Residue swaps in an antibody Fv modelled against an anti-sigma factor antagonist

The target is an anti-sigma factor antagonist from Planktothricoides; the sequence used may be one domain of it.

Target sequence: MYGTACVSAKEITVVQPSGPINAANAAAFRSELHWAVESAVDSPLLVDMQKVEFLDSAGLMVLVSALSRAQKVQRKFGLCSVDPAIKMIFELTQLERVFELYESRAAFEAAID

Starting antibody, VH and VL: VH: QVKLVESGGGVVQPGRSLRLSCEASGFTNGIFLMHWVRQAPGKGLEWVAVIVFVGNRKYYADSVKGRFTISRDNSKNTVFMQMDSLRAEDTAVYYCHRIDITSRSISYYWGQGTLVTVSS VL: DIQMTQSPSTLSASVGDRVTITCRASQSNSKYLAWYQQKAGKAPKLLIYKATSLQSGVPSRFSGSGSETDFTLTISSLQPDDVATYYCQQLYKSIITFGQGTKVEIK

Predicted structure:
């Protein structure tokens, strides 16, 4: 006896910046991230920080701005795989109370179920 | 070369107000914490308030909460502290204290202080 | 509330003595403990940051040790120029807390 059941995978939007995020490249990152926030407002947005090596105020302000925009449109917004040195910036500024930080993409996907 | 300069101290009667300023120069635009720290004559260092230069978050010591307000003027790289309902125990030298943060470093800076005397 | 308990409050020693000053934090996980020297009428001067790192320009007779809740500042050979008050500072989640201070004097 054969039956079929289709289970749709949840779509999420993933942005994965790499290298340093600083004043030299913040404008490009801002453009990509703001487009992602505005393009598919019904899907959760994840910024995968696994390849981010360095973050300064310009880079952090891009993330804060994107969070603010996502909140205005009631879009789920998370960060994952944040390097320990960068996680310390969030702790010292207490931005970990504002951002949803996940250990991995899989952890983010589990949380939105 | 970086510099923090406090101003606005003086002698006032209890119940009056003062506004302190801390002007920062020579710093790059970064992630930083700007604190006010005070020291009463012959006493130790006491944290008063902080403003976080990302997200504009503010925190206060219990001894000043509701009376003091920390704020900033982004256009002049200046941090302020409005001190209302001053009491004799607020008499102190007030220091501007800055902590700069990156994922690779942390740096600590002090101004030279401005004296506030609250006496009747 | 995070509290820093610094001891002793005063310390009198001879030139050449090894002196130690301790700070205990009421809560653990501070990676950002600093030690300051303050002379009368002056702003605090940074000696040690991140518990163990010597600030540039500070004499090597100063050292810091400890982790989590228990921290020590050591002056390996006390000099007359070291007469001052010393403070520990913890930075935790944007908030700083100071020890009560230790006044160091020469006998």
């Amino acid at each position: 006896m054969y039956g079929t059941a289709c289970v749709s995978a949840k779509e999420i939007t993933v942005v994965q910046p790499s290298g340093p995020i600083n004043a030299a490249n913040a404008a490009a990152f801002r453009s990509e991230l703001h487009w992602a926030v505005e393009s598919a407002v019904d899907s959760p947005l994840l910024v995968d920080m696994q390849k981010v090596e360095f973050l300064d105020s310009a880079g952090l302000m891009v993330l804060v701005s994107a969070l603010s925009r996502a909140q205005k449109v009631q879009r789920k917004f998370g960060l994952c795989s944040v390097d320990p040195a960068i996680k310390m910036i969030f702790e010292l500024t207490q931005l970990e109370r504002v951002f949803e930080l996940y250990e991995s993409r899989a952890a983010f996907e589990a949380a939105i179920d | 070369q970086v510099k923090l300069v406090e101003s606005g101290g003086g002698v006032v009667q209890p119940g009056r107000s003062l506004r302190l300023s801390c002007e920062a120069s020579g710093f790059t635009n970064g992630i930083f914490l700007m604190h006010w720290v005070r020291q009463a004559p012959g006493k130790g260092l006491e944290w008063v308030a902080v403003i976080v230069f990302v997200g504009n978050r503010k925190y206060y010591a219990d001894s000043v909460k509701g009376r003091f307000t920390i704020s900033r003027d982004n256009s002049k790289n200046t941090v302020f502290m409005q001190m209302d309902s001053l009491r004799a125990e607020d008499t102190a030298v007030y220091y501007c204290h800055r902590i700069d943060i990156t994922s690779r470093s942390i740096s600590y800076y002090w101004g030279q202080g401005t004296l506030v005397t609250v006496s009747s | 509330d995070i509290q820093m308990t610094q001891s002793p409050s005063t310390l009198s020693a001879s030139v050449g003595d090894r002196v130690t000053i301790t700070c205990r934090a009421s809560q653990s996980n501070s990676k950002y403990l600093a030690w300051y020297q303050q002379k009368a009428g002056k702003a605090p001067k940074l000696l040690i940051y991140k518990a163990t790192s010597l600030q540039s320009g500070v004499p090597s007779r100063f050292s810091g040790s400890g982790s989590e809740t228990d921290f020590t500042l050591t002056i390996s050979s006390l000099q007359p120029d070291d007469v001052a008050t010393y403070y520990c500072q913890q930075l935790y989640k944007s908030i700083i807390t100071f020890g009560q201070g230790t006044k160091v004097e020469i006998k």

All structures and binding outcomes here are computed, not measured, so every effect on binding is a prediction. Residues are numbered sequentially along each chain.

1. The first variant changes two CDR-L3 residues of the starting antibody, which serves as the current lead: VL L91->F and VL S94->Y. L91 packs against target L92. S94 forms a backbone-to-backbone H-bond with L92, and its side chain H-bonds to the L92 backbone. Scored with both swaps together, the predicted verdict is a large loss, and the lead stands. Neither F91 nor Y94 settles into a reliable modelled position, so no replacement contacts can be described. Both new side chains are much bulkier than the old ones, and crowding near L92 is a possible cause. The pair does not show which swap matters more.

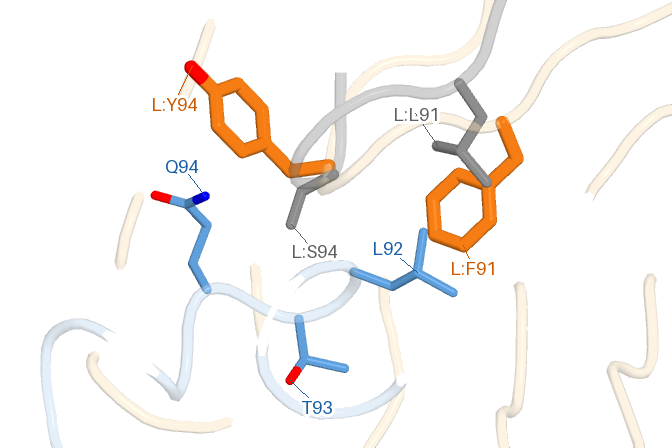
VL L91->F and S94->Y near target residues L92, T93 and Q94, with old side chains gray, new ones orange and target residues blue. The close-ups each come from a single predicted structure, whose polar contacts are dashed; some don't hold up in repeat predictions, and the text doesn't count them.

2. This variant carries VH I31->L in CDR-H1 and VH T102->I in CDR-H3. I31 packs on target D56, S57, L60 and I89, while T102 packs on F54. Built from the current lead, the variant is predicted to be neither stronger nor weaker toward the target, and neither swap is kept. L31 holds on to D56, S57 and I89 but gives up L60. I102 leaves F54 and only grazes M88. Nearby, VH I101 gains packing on I89 as VH S103 loses A85 and I86. Swapping I for L preserves a greasy side chain of similar size, which may help explain the small effect at position 31; the contacts do not explain the overall balance.

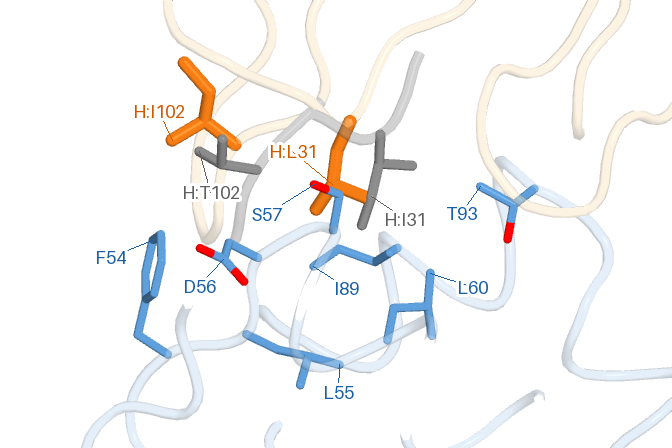
VH I31->L and T102->I, shown with target residues F54, L55, D56, S57, L60, I89 and T93.

3. Here the swap is VH S103->E, in CDR-H3. S103 is a small polar residue packed against target A85 and I86. With the current lead as the point of comparison, the predicted binding outcome is a wash, and S103 is retained. E103 still packs on A85, loses I86 and picks up F54. The longer side chain appears to trade one hydrophobic neighbour for another, and no charged partner is seen for its new negative charge, which may be why nothing is gained.

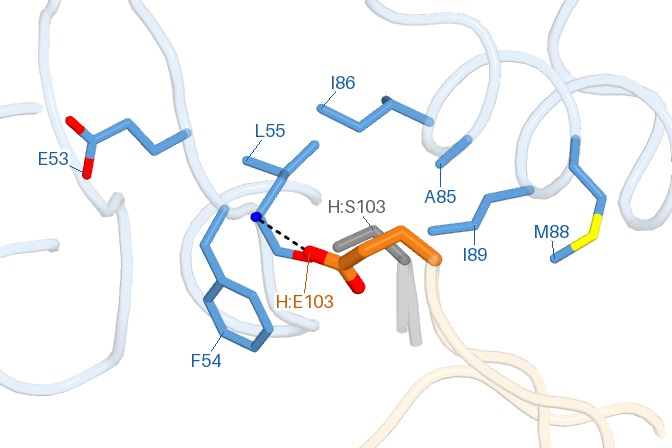
VH S103->E, shown with target residues E53, F54, L55, A85, I86, M88 and I89.

4. The next variant returns to CDR-L3 with VL S94->G, which removes the side chain that H-bonds to the backbone of target L92. The sequence containing G94 is predicted to bind the target with essentially unchanged tightness, so the lead does not change. The backbone-to-backbone H-bond with L92 survives; only the side-chain H-bond goes. Elsewhere, VH V54 gains packing on V64, and VH S103 gains a backbone-to-backbone H-bond with L55. The likely reading is that the S94 side chain adds little that the backbone does not already supply.

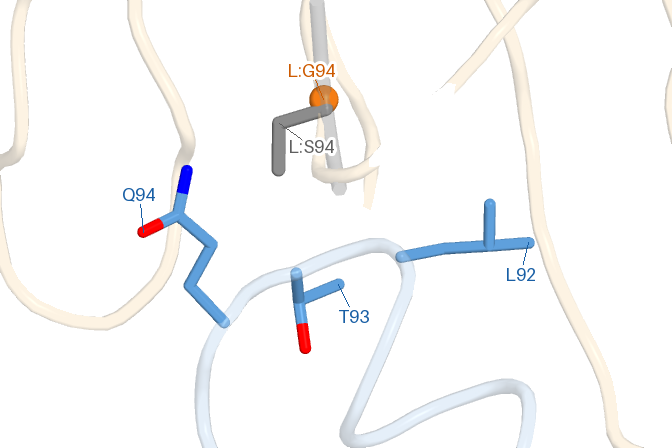
VL S94->G, shown with target residues L92, T93 and Q94.

5. In CDR-H1, VH I31->P replaces the residue that packs on target D56, S57, L60 and I89. Scored against the current lead, its predicted verdict is a gain, and P31 is carried forward in a new lead. P31 itself keeps only a slight touch on S57. Its neighbour, VH F32, now packs on S57, L60 and I89. The gain therefore probably comes less from P31's own contacts than from the large aromatic side chain that takes over much of the same patch.

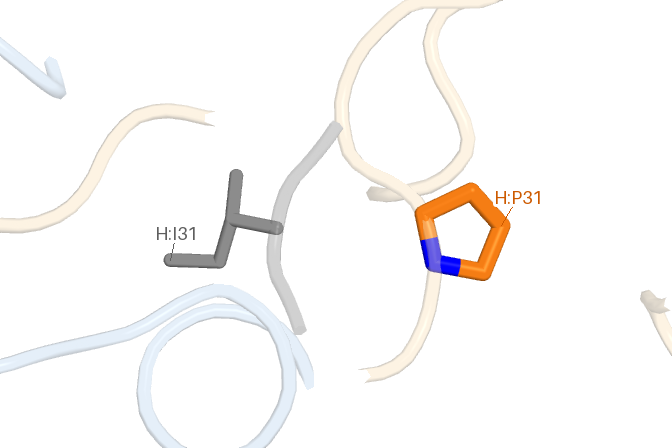
VH I31->P, with the old binder laid onto the new pose; no target residue is close enough to be drawn.

6. Built on the P31 lead, this variant makes the swap VH R57->F in CDR-H2. R57 H-bonds through its side chain to the backbone of target T93. Toward the target, the variant is predicted to be the weaker binder, so R57 stays. F57 packs on Q94, R97 and V98, P31 gains S57 and L60, and VH Y59 packs on Q94. In exchange, VH F32 loses S57, L60 and I89. A plausible reason is that the new contacts do not repay the lost F32 packing and the lost R57 H-bond.

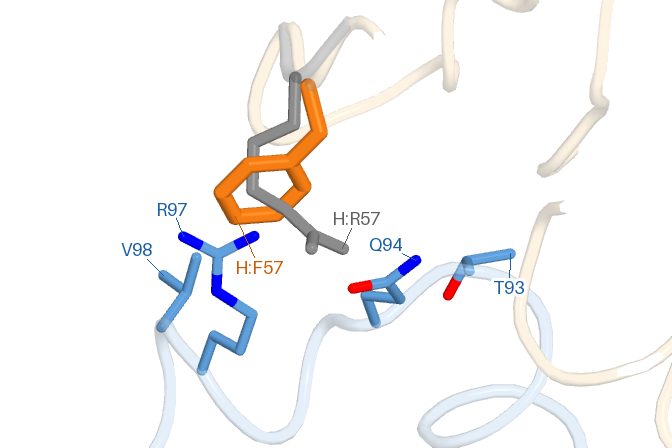
VH R57->F, with the old binder laid onto the new pose and target residues T93, Q94, R97 and V98 drawn.

7. Two loops change at once: VH V54->P in CDR-H2 and VL S94->N in CDR-L3. V54 packs on target L60, M61 and V64, and S94 makes its backbone and side-chain H-bonds to L92. The predicted binding outcome, measured against the current lead, is a large loss, and both original residues remain. Neither P54 nor N94 is placed reliably, so the contacts offer no explanation. The fault cannot be assigned to one swap, although the even result for S94->G suggests that losing the S94 side-chain H-bond would not be enough by itself.

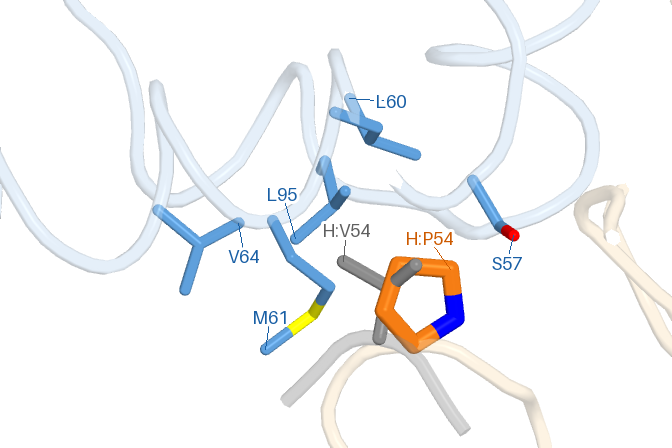
VH V54->P, shown with target residues S57, L60, M61, V64 and L95.

8. The swap VH S103->T adds a methyl group to a CDR-H3 residue that now has several roles. S103 H-bonds to target L55 through both its backbone and its side chain, and packs on A85 and I86. The sequence containing T103 is predicted to bind the target much more loosely, and S103 is kept. Both H-bonds to L55 persist, and T103 packs on F54, L55 and I86 but not A85. The whole pose shifts, however: P31 gains L60 and M61, and VH V54 gains L95, while VH F32 loses S57, L60 and I89. That lost F32 packing is a likelier cause than added size alone, since the larger E at position 103 is roughly even in the earlier lead.

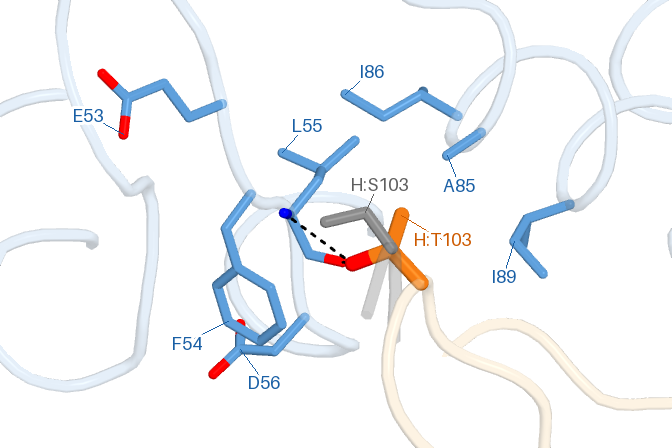
VH S103->T, shown with target residues E53, F54, L55, D56, A85, I86 and I89.

9. This variant pairs VH P31->I, which restores the starting residue in CDR-H1, with VL Y32->F in CDR-L1. P31 only brushes target S57, whereas VL Y32 packs on M88 and L92. Scored as a pair, the swaps earn a predicted verdict of loss, and the lead is unchanged. I31 touches S57 as lightly as P31 does, and VL F32 keeps both M88 and L92. The differences lie elsewhere: VH Y59 gains Q94, but VH T102 loses D56, VH R104 loses its side-chain H-bond to the E53 backbone, and VL K31 loses M88. The missing polar contact at E53 may contribute, but neither swap can be singled out.

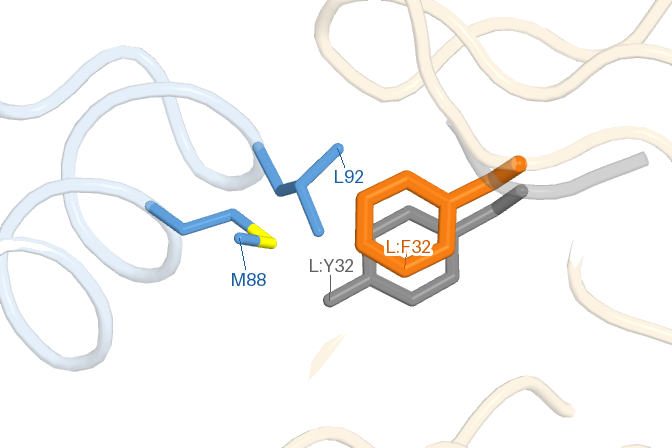
VL Y32->F, shown with target residues M88 and L92.

10. VH F32->R puts a positive charge in CDR-H1, in place of an aromatic ring that packs on target S57, L60, I89 and T93. Compared with the current lead from which it is built, the variant is predicted to be much the weaker binder, and F32 remains. R32 has no dependable modelled position. A charged side chain is poorly suited to a site lined partly by L60 and I89, which is the probable reason.

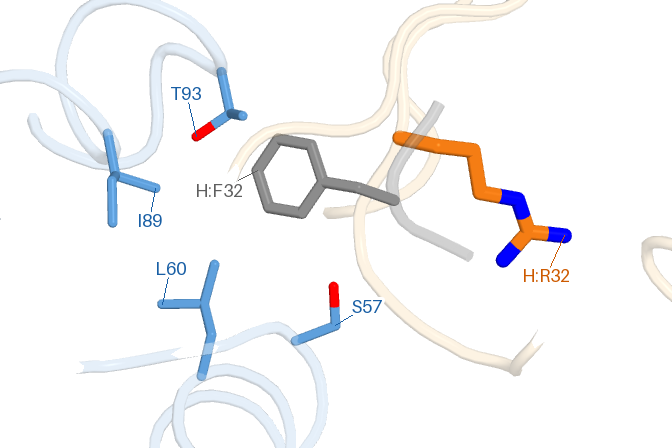
VH F32->R, shown with target residues S57, L60, I89 and T93.

11. Two VH swaps come together here: F32->L in CDR-H1 and Y59->F in CDR-H2. F32 packs on target S57, L60, I89 and T93, while Y59 makes only slight contact with Q94. The predicted binding outcome, with the current lead as reference, is a gain, and both swaps enter the new lead. L32 packs on S57 and T93, a smaller footprint than F32 had. F59 packs properly on Q94, and VH V54 adds L95, though VL K31 loses M88. Better packing around Q94 and L95 may outweigh what L32 gives up, but the pair does not divide the credit.

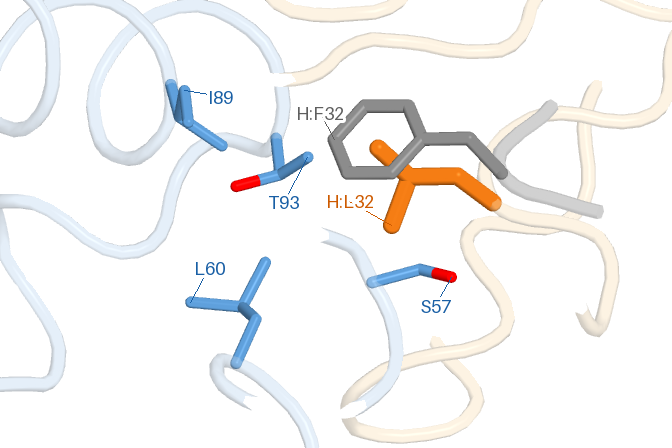
VH F32->L, shown with target residues S57, L60, I89 and T93.

12. VH R57->F is tried again in CDR-H2, now beside L32 and F59. In this lead, R57 packs on target Q94 and its side chain H-bonds to the Q94 backbone. The sequence containing F57 is predicted to bind the target more tightly, and F57 is carried forward. It packs on L95 and V98, both hydrophobic, which suits an aromatic ring better than a charged side chain. The same swap is unfavourable in the earlier lead, where F32 loses its packing. With L32 in place no such loss appears, so the value of F57 seems to depend on its neighbours.

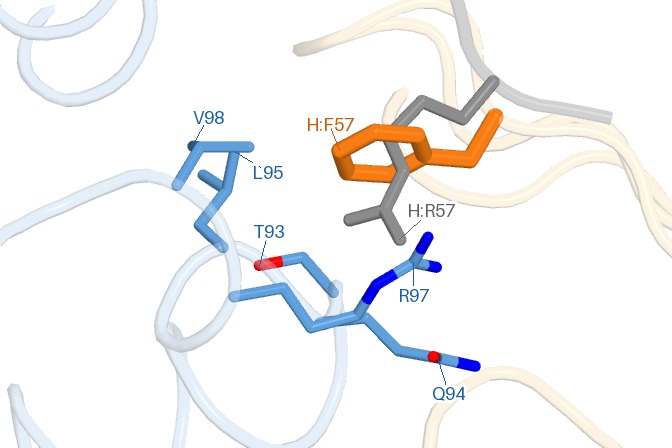
VH R57->F, shown with target residues T93, Q94, L95, R97 and V98.

13. The next pair is VH N29->Y in CDR-H1 and VH F59->L in CDR-H2. N29 lightly touches target D56 and S57, and F59 packs on Q94. Scored together, they receive a predicted verdict of large loss, and the lead keeps N29 and F59. Y29 retains only a faint contact with S57, and L59 barely reaches Q94. L32 gains S57, but F57 loses both L95 and V98. Losing that hydrophobic packing is a likely part of the problem, though the pair does not reveal which swap causes it.

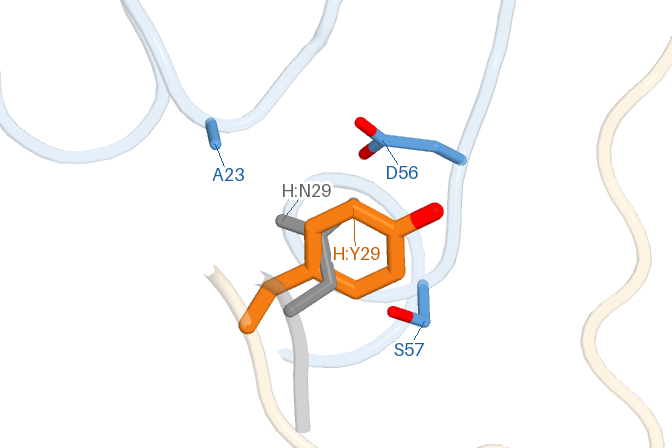
VH N29->Y, shown with target residues A23, D56 and S57.

14. VH I101->L exchanges one hydrophobic residue for another of the same size in CDR-H3, where I101 packs on target L92. Built from the current lead, the variant is predicted to be neither stronger nor weaker, and I101 stays. L101 packs on L92 just as I101 does. Similar size and greasiness probably account for the even result.

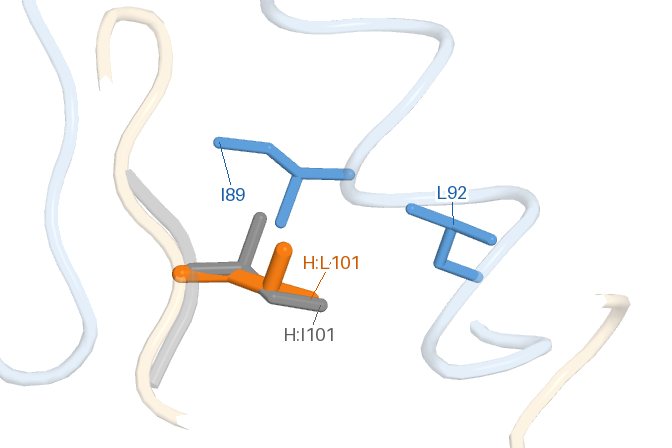
VH I101->L, shown with target residues I89 and L92.

15. VL S94->A trims the CDR-L3 side chain that H-bonds to the backbone of target L92. Against the current lead, the predicted binding outcome is a wash, and S94 is retained. A94 keeps the backbone-to-backbone H-bond with L92 and loses only the side-chain one. This matches the earlier G94 variant and again suggests that the side-chain H-bond is dispensable.

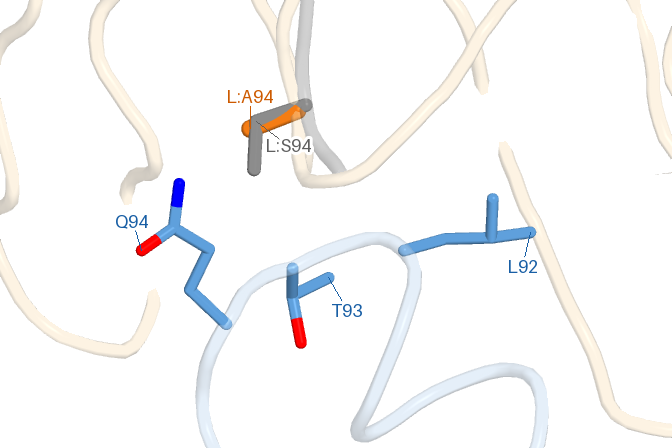
VL S94->A, shown with target residues L92, T93 and Q94.

16. VH L32->F restores the starting aromatic residue in CDR-H1, where L32 packs on target T93. The sequence containing F32 is predicted to bind the target much more loosely, and L32 is kept. F32 finds no steady contact. P31 gains L60, F57 gains R97 and VH I101 gains I89, but VH G30 loses its backbone H-bond to S57, V54 loses L60 and F57 loses L95. The larger ring probably no longer fits beside F57 without disturbing its surroundings.

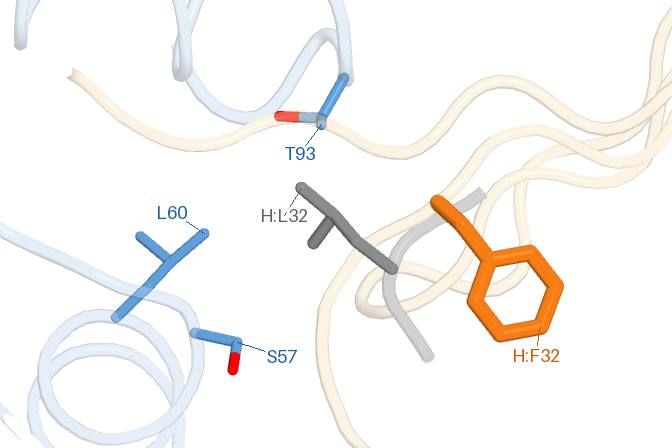
VH L32->F, shown with target residues S57, L60 and T93.

The overall best is the lead established with F57. It differs from the starting antibody by VH I31->P, F32->L, R57->F and Y59->F, with VL unchanged, and its predicted binding is far stronger than that of the start.

Final design, VH and VL: VH: QVKLVESGGGVVQPGRSLRLSCEASGFTNGPLLMHWVRQAPGKGLEWVAVIVFVGNFKFYADSVKGRFTISRDNSKNTVFMQMDSLRAEDTAVYYCHRIDITSRSISYYWGQGTLVTVSS VL: DIQMTQSPSTLSASVGDRVTITCRASQSNSKYLAWYQQKAGKAPKLLIYKATSLQSGVPSRFSGSGSETDFTLTISSLQPDDVATYYCQQLYKSIITFGQGTKVEIK

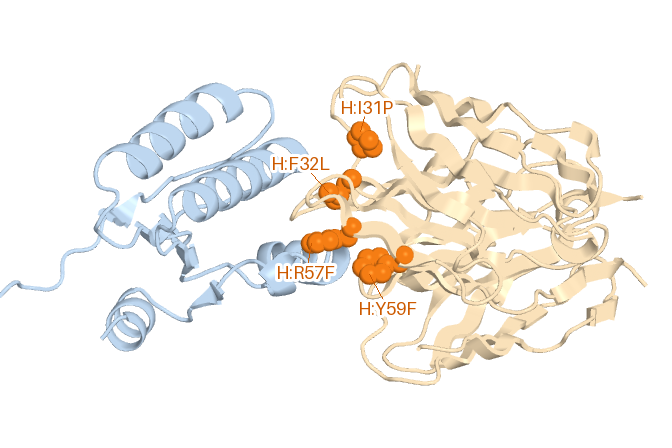
The whole final complex, with the target pale blue, the binder pale orange and the side chains that differ from the start shown as orange spheres.

What the predictions favor is a mostly hydrophobic VH surface held in place by a few H-bonds. In CDR-H2, V54 packs on target L60, M61, V64 and L95, and F57 covers L95 and V98. Position 57 favors an aromatic ring only when position 32 is compatible: F57 is unfavourable beside F32 and favourable beside L32. F59 suits Q94, although its gain arrives together with L32, and the setback with L59 arrives together with Y29.

In CDR-H1, P31 is favored over I31 despite touching little itself. Position 32 needs a hydrophobic side chain matched to its neighbours: F serves alongside R57, L is preferred alongside F57, and R is strongly disfavored.

In CDR-H3, I or L at position 101 can cover L92. S103 is best left alone in the final setting, where it H-bonds to L55 and packs on A85; E is tolerated only in the starting antibody, and T is costly in the P31 lead. R104, never varied, supplies an H-bond to the E53 backbone and packs on F54.

On VL, Y32 and L91 pack on the target's L92, and Y32 also reaches M88. Their replacements were tested only in losing pairs, so their individual importance is unsettled. At position 94, the backbone H-bond to L92 appears to matter more than the side chain, since S, G and A perform alike. Y and N there appear only in pairs with large predicted losses, so they call for caution rather than a firm rule.

The main things to avoid are a charge at VH position 32 and any swap that pulls F57 away from L95 and V98. A new contact at one position is a poor bargain if it loosens the packing of its neighbours.